Researcher: What surface does this minibinder cover on its target, the serine dehydratase beta chain from Pseudomonadota?

The target sequence is GPMRAALMFVQGLERDGQLDATAHVKVELYGSLGATGKGHGTDRGVMLGLLGDAPDTVDPDTIDARLEDVRKSKQLALLGTHPVPFVLKENIAFYRQALPEHPNGMKLRASDASGNVLVERTYLSVGGSARP

The starting binder is DDSEMTSFEIFKDKDVKNLKLIFRGKDDLPKALKEIVEYLKKNNIKFKVSDKEEIKLEVLVKKKDSKKFIKVLDKILKKNNAYAIIIKD

Computed backbone of the complex, before any changes:
């Protein structure tokens, strides 16, 4: 689901040596994710994944406080280590239109301080239900 | 493992995409993975399986066929109560 995809994206940034250069991230939710994700957990799942949490290891008692810190500071620490500016309505876009390939898709994009795209990846959730 | 992999060429081409499928749980997928591999073999689609930390399936599919292929994957996975994440570059 969205949390796992976001986690995989930021882990990939670190693995490929792109994390330190990242100054901006954009998340685009499409189709079913874009239509039903507004304030019902998809946006929270994406933020937790970017912070470095996995669905099977996240401590549910800390979620609200950690997301409130992001909201107040307007910063999100990628993998808990690399802060970038982050405002939900600016950094996560919700589109009802599905990607051509599948109804459950999202795109993630990391850019440097000059606005150059470092990495852009599309994640499609296929098969059974994918929760966080 | 790597010593038993079939060699195949991974390249950037307008007509070919490398689709990476990340499956959740090593024990959750034996039926679904078997059906996917049978489909790939039947249709002469090049692929590579890796089973280290998680089961990965890399598939080289023509760009024009990727939408159809993803629909087939979705059906096989749903049939077997399994799921995967496809990563596209």
């Amino acid at each position: 689901g969205p949390m796992r995809a976001a986690l995989m994206f930021v882990q990939g940034l670190e693995r490929d040596g792109q994390l330190d250069a990242t100054a901006h991230v954009k998340v685009e939710l499409y189709g079913s994710l874009g239509a039903t994700g507004k304030g019902h957990g998809t946006d929270r799942g994406v933020m937790l994944g970017l912070l470095g949490d996995a669905p099977d290891t996240v401590d549910p008692d800390t979620i609200d406080a950690r997301l409130e810190d992001v909201r107040k500071s307007k910063q999100l620490a990628l993998l808990g280590t690399h802060p970038v500016p982050f405002v939900l309505k600016e950094n996560i876009a919700f589109y009802r239109q599905a990607l051509p390939e599948h109804p459950n898709g999202m795109k993630l994009r990391a850019s440097d301080a000059s606005g150059n795209v470092l990495v852009e990846r599309t994640y499609l959730s296929v098969g059974g239900s994918a929760r966080p | 493992d790597d010593s038993e992999m079939t060699s195949f060429e991974i390249f950037k081409d307008k007509d070919v995409k490398n689709l990476k499928l990340i499956f959740r749980g090593k024990d959750d997928l034996p039926k679904a993975l078997k059906e996917i591999v049978e489909y790939l073999k039947k249709n002469n689609i090049k692929f590579k399986v890796s089973d280290k930390e998680e089961i990965k399936l890399e598939v080289l599919v023509k760009k024009k066929d990727s939408k159809k292929f993803i629909k087939v994957l979705d059906k096989i996975l749903k049939k077997n109560n399994a799921y995967a994440i496809i990563i596209k570059d």

Modeller: It covers the target's strand from R121 to V126, the glycine-rich loop after it, a helix face bearing R4 and M8, and the loop from P100 to H102. The binder's strand 4 pairs with that strand through the backbones of A84, I86 and K88, while its helix 2 lies against both loops. Every structure and binding outcome here is computed, and none is measured.

Researcher: What does K17N/L77I do to the binder?

Modeller: Predicted affinity is essentially unchanged. In strand 1, K17 only grazes the target's E101, and N17 has no lasting contact. In helix 2, I77 rests on the target's V126 and G127 just as leucine does. A few contacts appear elsewhere without benefit, so the starting design remains the running best.

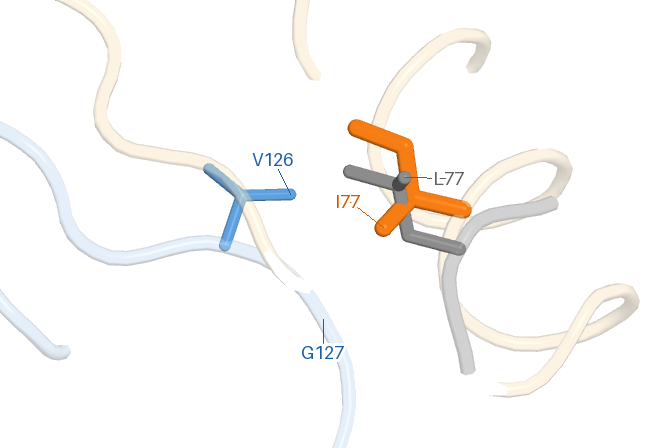
L77I beside the target's V126 and G127, with the old side chain gray, the new one orange and target residues blue. Here and below, any dashes link polar atoms that lie close in one sampled model; the text counts only contacts that most of the models share.

Researcher: How does R24K/D74Y/A82G/I87L fare?

Modeller: It brings a large predicted loss, with no reliable placement on the target. Lysine keeps a positive charge where R24 sits near the target's R4. Tyrosine replaces D74, which hydrogen-bonds to the backbone of target G127, glycine may loosen the loop bonded to target G128, and leucine reshapes a side chain touching target M8 and Y123. Any of these could contribute.

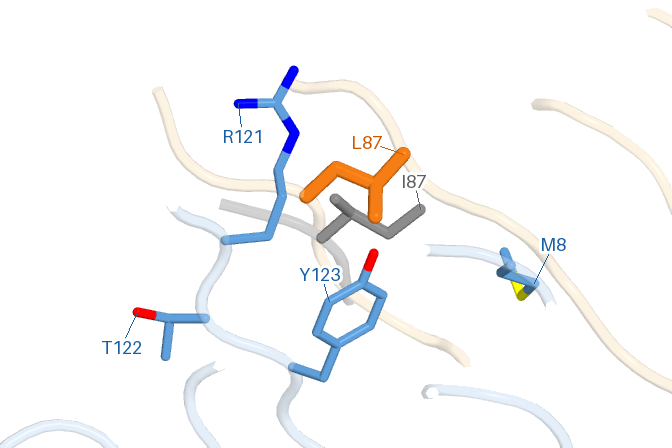
I87L with the target's M8, R121, T122 and Y123.

Researcher: And the candidate L77V/I85A?

Modeller: Predicted affinity is far lower, and the binding position becomes uncertain. Both mutations shorten hydrophobic side chains: L77 covers the target's V126 and G127, and I85, in strand 4, meets its R4 and Y123. Lost packing on both sides of the paired strands is a plausible cause.

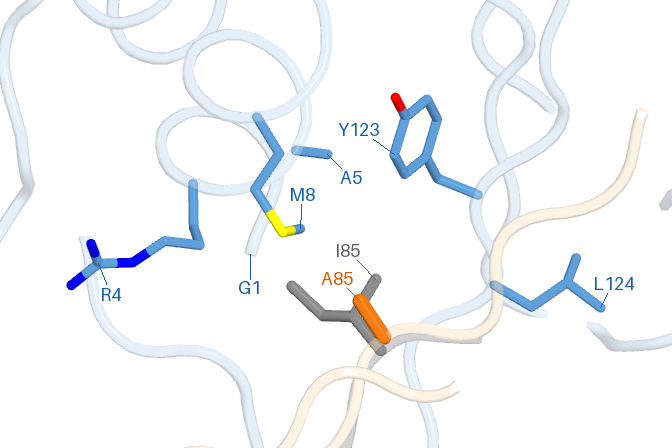
I85A among target residues including R4, M8 and Y123.

Researcher: What about I85M/I86N, both in strand 4?

Modeller: The predicted loss is large, and no dependable complex emerges. I86 bonds to the backbone of target L124 and leans on target V126, a hydrophobic setting that probably suits asparagine poorly. Both mutations also remove beta-branching, a fork close to the backbone that generally favors strands.

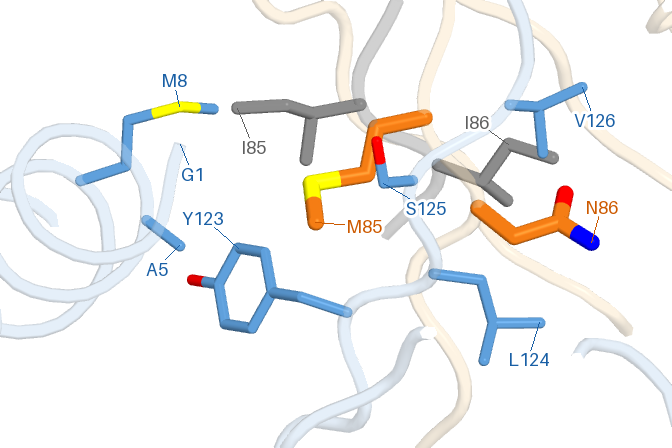
I85M/I86N near the target's M8, Y123, L124 and V126.

Researcher: Where does L77I/K88I come out?

Modeller: About level in predicted affinity, so it is not kept. At the end of strand 4, K88 forms a salt bridge with the target's E101. I88 trades that for packing against target E101, T122 and L124, keeping the backbone bond to T122. I77 touches only target V126 here, and other contacts come and go. The salt bridge therefore looks dispensable.

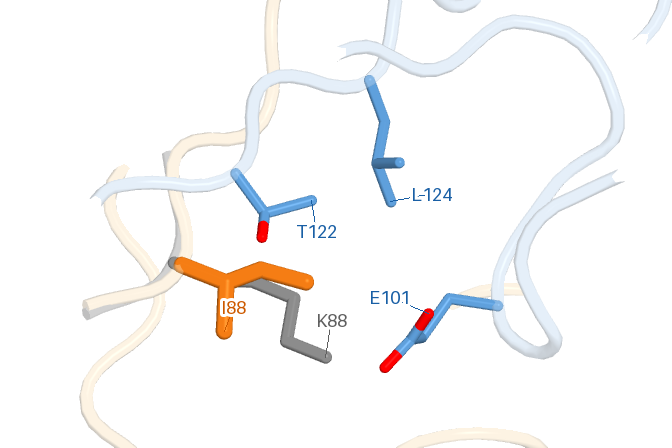
K88I with the target's E101, T122 and L124.

Researcher: What happens with L77I/Y83W?

Modeller: Predicted affinity is lower, and the binder finds no convincing seat. Y83, at the start of strand 4, lies against the target's G127. Since L77I appears in candidates that hold level, suspicion falls on the bulkier tryptophan, although it is not tested alone.

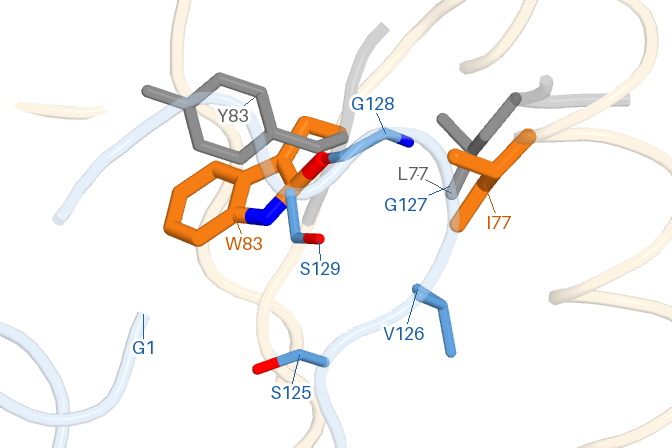
Y83W/L77I by the target's G1 and its stretch from S125 to S129.

Researcher: How about Y83H/I86T?

Modeller: That is a large predicted loss, with the docking left unresolved. Histidine replaces the ring against target G127, and threonine puts a hydroxyl where I86 meets target V126. Threonine is still beta-branched, so this result and the I86N candidate together suggest that position 86 needs hydrophobic character, though both carry another mutation.

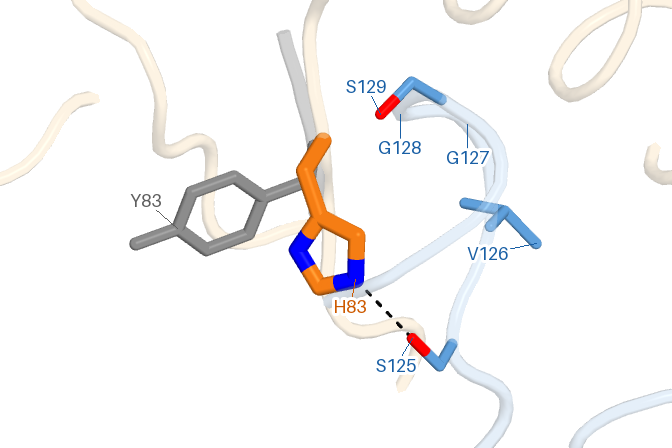
Y83H alongside the target's S125 to S129.

Researcher: What comes of R24Q/D74E?

Modeller: There is no appreciable predicted change. In strand 1, Q24 removes the like-charge pairing with the target's R4, and instead packs and hydrogen-bonds there. In helix 2, E74 gains a hydrogen bond to target H102 but loses the one to the G127 backbone, while the binder's I70 leaves H102. These shifts may cancel, and the starting design stays.

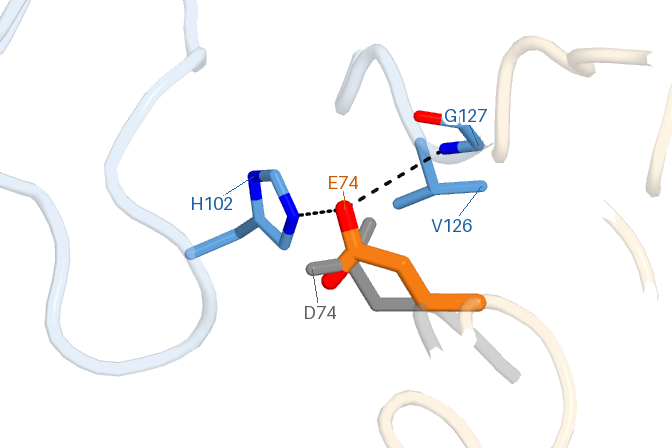
D74E with the target's H102, V126 and G127.

Researcher: And L77F/K78H, in helix 2?

Modeller: The result is a predicted loss, without a trustworthy bound arrangement. Both original side chains lie on the target's G127, and L77 also reaches its V126. Rigid rings may fit less easily so close to the target's backbone, but their separate effects are unknown.

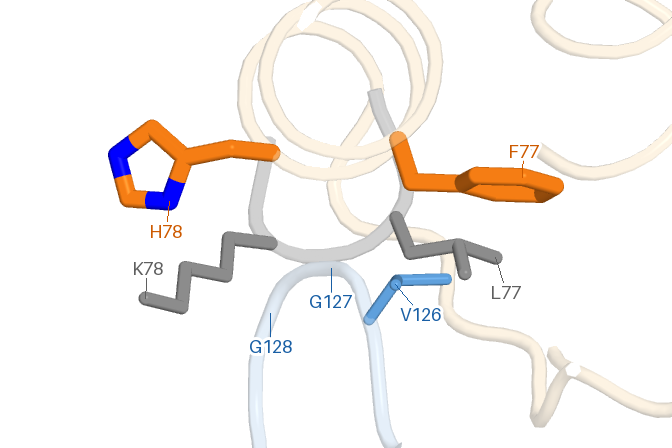
L77F/K78H facing the target's V126, G127 and G128.

Researcher: What does D74E/A84Y give?

Modeller: Much lower predicted affinity, and no settled placement. D74E, at the contact with target H102 and G127, also occurs in a candidate that holds level, making A84Y the likelier cause. A84 pairs its backbone with target V126, and a large ring there could crowd the strands apart.

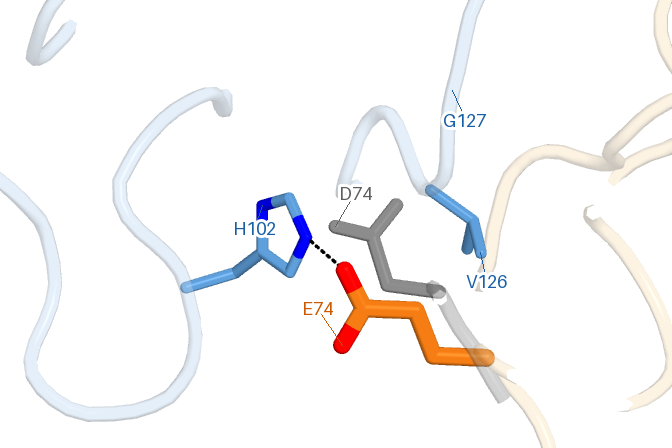
D74E near the target's H102, V126 and G127.

Researcher: How does A82T/I87L compare?

Modeller: It shows a predicted loss, and its position on the target is unclear. A82, in the loop before strand 4, bonds to target G128 through its backbone, which threonine could also do. Leucine moves the branch point of I87, which touches target M8 and Y123. The contacts do not say which matters.

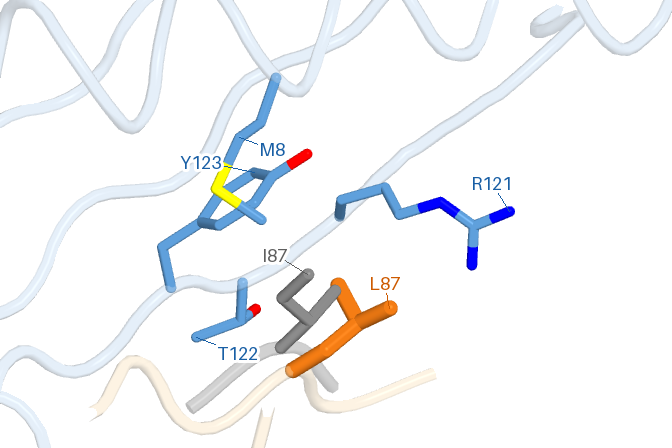
I87L against the target's M8 and R121 to Y123.

Researcher: What about K17Y/R24K/A82F/A84Y?

Modeller: Predicted affinity falls steeply, and no credible complex forms. K17 contributes little contact, and K24 retains the charge that faces target R4. The rings at 82 and 84 add bulk where the binder's backbone meets target G128 and V126. That fits the earlier A84Y candidate without proving crowding.

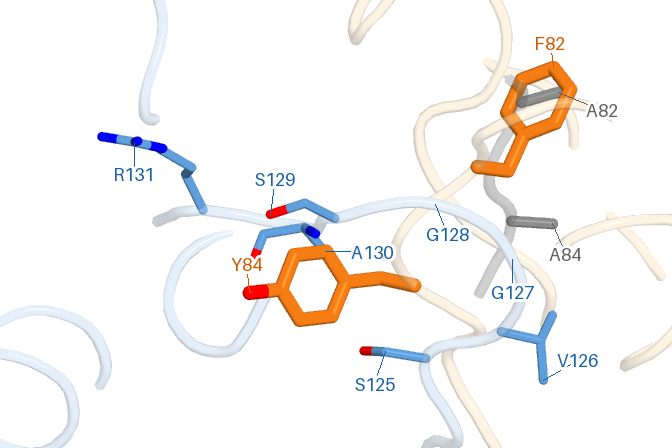
A84Y/A82F near the target's S125 to R131, with the variant laid onto the earlier design's pose.

Researcher: And R24A/L77W/I85S/I87Y?

Modeller: A large predicted loss, with no well-defined binding mode. Alanine removes the positive charge near target R4, but tryptophan enlarges the side chain on target V126, and strand 4 loses both isoleucines touching target Y123. The packing may be too altered to hold, though no single mutation can be blamed.

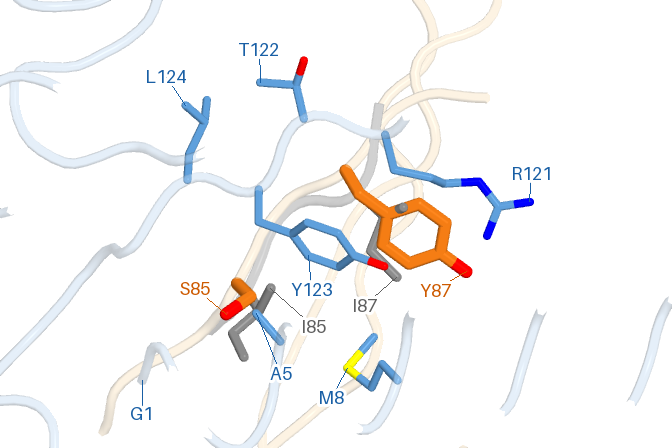
I87Y/I85S near target residues including M8, R121 and Y123.

Researcher: What is the outcome for L77H/D89Q?

Modeller: Predicted affinity drops, and the model cannot place the binder with confidence. Histidine brings a polar ring to the hydrophobic contact with target V126. Glutamine removes the side-chain charge with which the binder's terminal D89 bridges to target R121. Either could be costly.

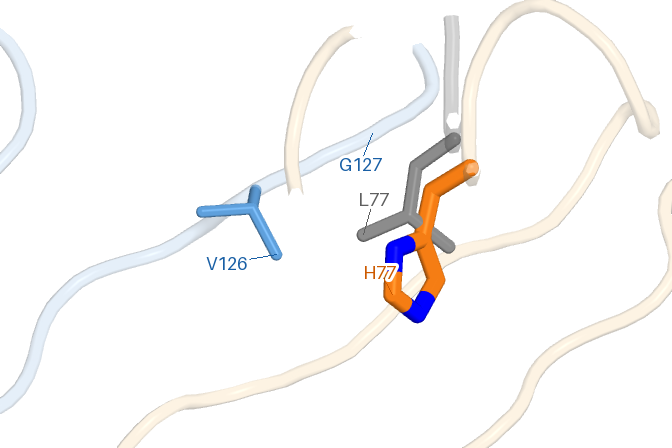
L77H beside the target's V126 and G127.

Researcher: How does Y83E/I85T do?

Modeller: It gives a predicted gain and becomes the running best. E83 only brushes the target's V126 to G128, so the tyrosine's packing on G127 is evidently not essential. T85 keeps target Y123 and packs against M8 in place of R4. Unlike alanine, methionine or serine, threonine retains isoleucine's beta-branching, which may help, but the mutations share the credit.

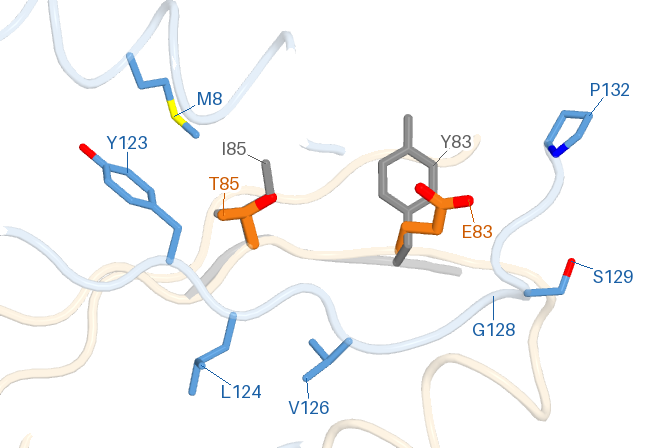
I85T/Y83E with target residues including M8, Y123, V126 and G128.

Researcher: What does K17S/I86V do on that background?

Modeller: Predicted affinity is higher, and both mutations are carried forward. S17 gives up the faint contact with target E101. V86 keeps the backbone bond to target L124 and packs on L124 as well as V126. Valine is both branched and hydrophobic, which may explain why it suits this site better than asparagine or threonine. Elsewhere, the binder's D74 reaches target V126 and its I87 leaves target M8.

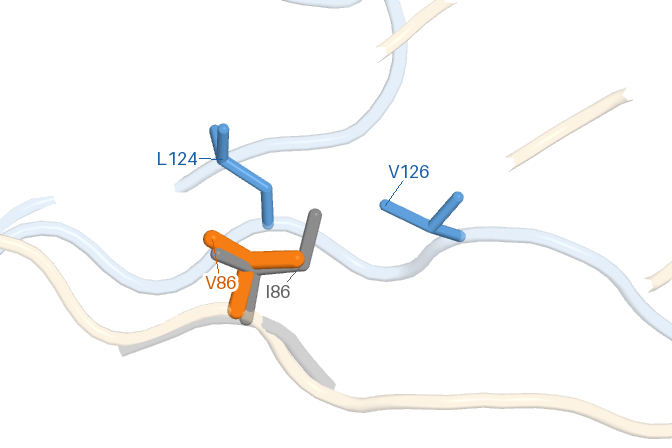
I86V with the target's L124 and V126.

Researcher: And R24E/A82V/I87E/K88L?

Modeller: This is a predicted gain, making it the running best. E24 turns the like-charge pairing with target R4 into a salt bridge. E87 still packs on target R121 and Y123 and adds a salt bridge to R121. L88 exchanges the bridge to target E101 for packing on E101, T122 and L124, while V82 keeps the backbone bond to target G128. Matching the arginines with acids is an attractive explanation, but no mutation is isolated.

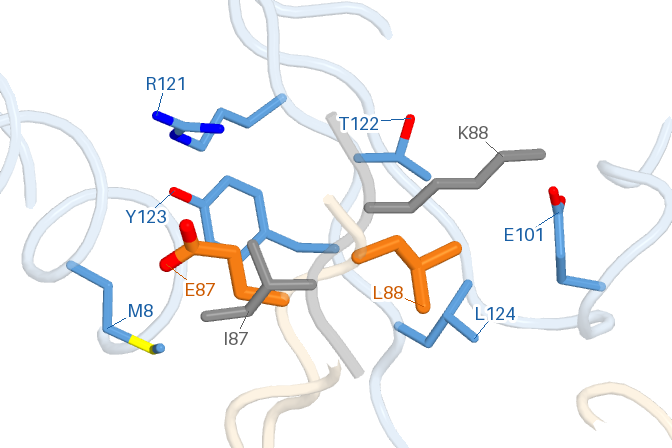
K88L/I87E with target residues including E101, R121, Y123 and L124.

Researcher: What happens with E24Q/D74S/K78Y/A84P?

Modeller: Predicted affinity is far lower. Q24 still touches target R4 but loses the salt bridge. S74 loses the hydrogen bonds to target H102 and G127, and Y78 shifts from G127 to target S129 and A130. Proline has no backbone NH to donate, and P84 loses the pairing with target V126, which probably weakens the joined strands.

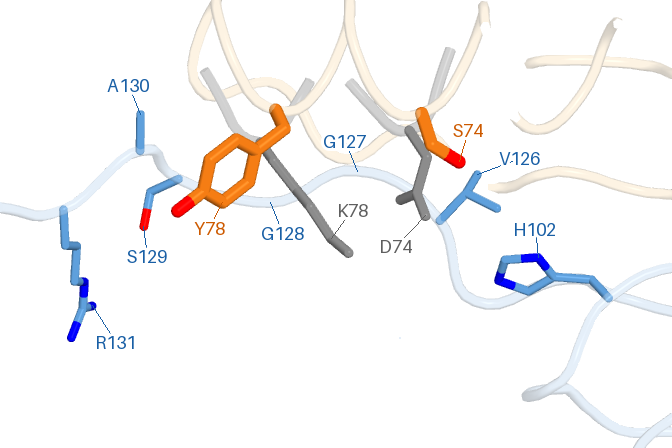
K78Y/D74S near the target's H102 and V126 to R131.

Researcher: Which design is best overall?

Modeller: The one carrying K17S/R24E/A82V/Y83E/I85T/I86V/I87E/K88L. Its predicted affinity is far higher than the starting design's, and its modelled interface is confident.

Its sequence is DDSEMTSFEIFKDKDVSNLKLIFEGKDDLPKALKEIVEYLKKNNIKFKVSDKEEIKLEVLVKKKDSKKFIKVLDKILKKNNVEATVELD

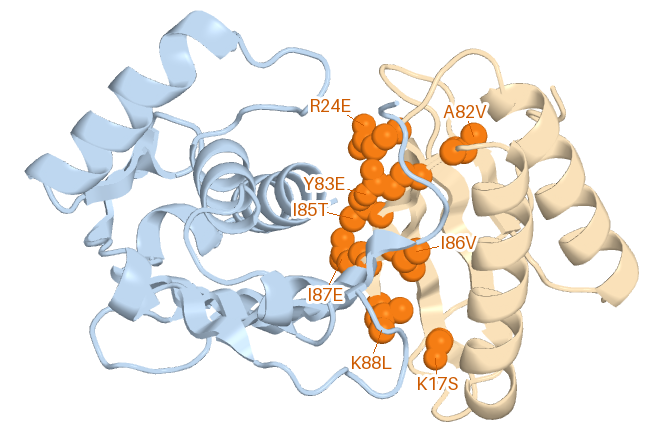
The whole final complex, with the target pale blue, the binder pale orange and side chains that differ from the start as orange spheres.

Researcher: So what does this target want from a binder?

Modeller: The predictions favor an unbroken backbone pairing, with binder positions 82, 84, 86 and 88 meeting target G128, V126, L124 and T122. Along it, they favor small alanine at 84, branched threonine at 85 against the target's helix, valine at 86, and leucine at 88 over target L124. Acids at binder 24 and 87 complement target R4 and R121, and E83 bonds to the backbone of target G1. In helix 2, they favor leucine or isoleucine at 77 on target V126, and aspartate at 74 to bond with target H102 and G127.

They disfavor rings at binder 77 and 84, proline at 84, and polar side chains at 86. Because the mutations always come in groups, these preferences are inferences from combinations.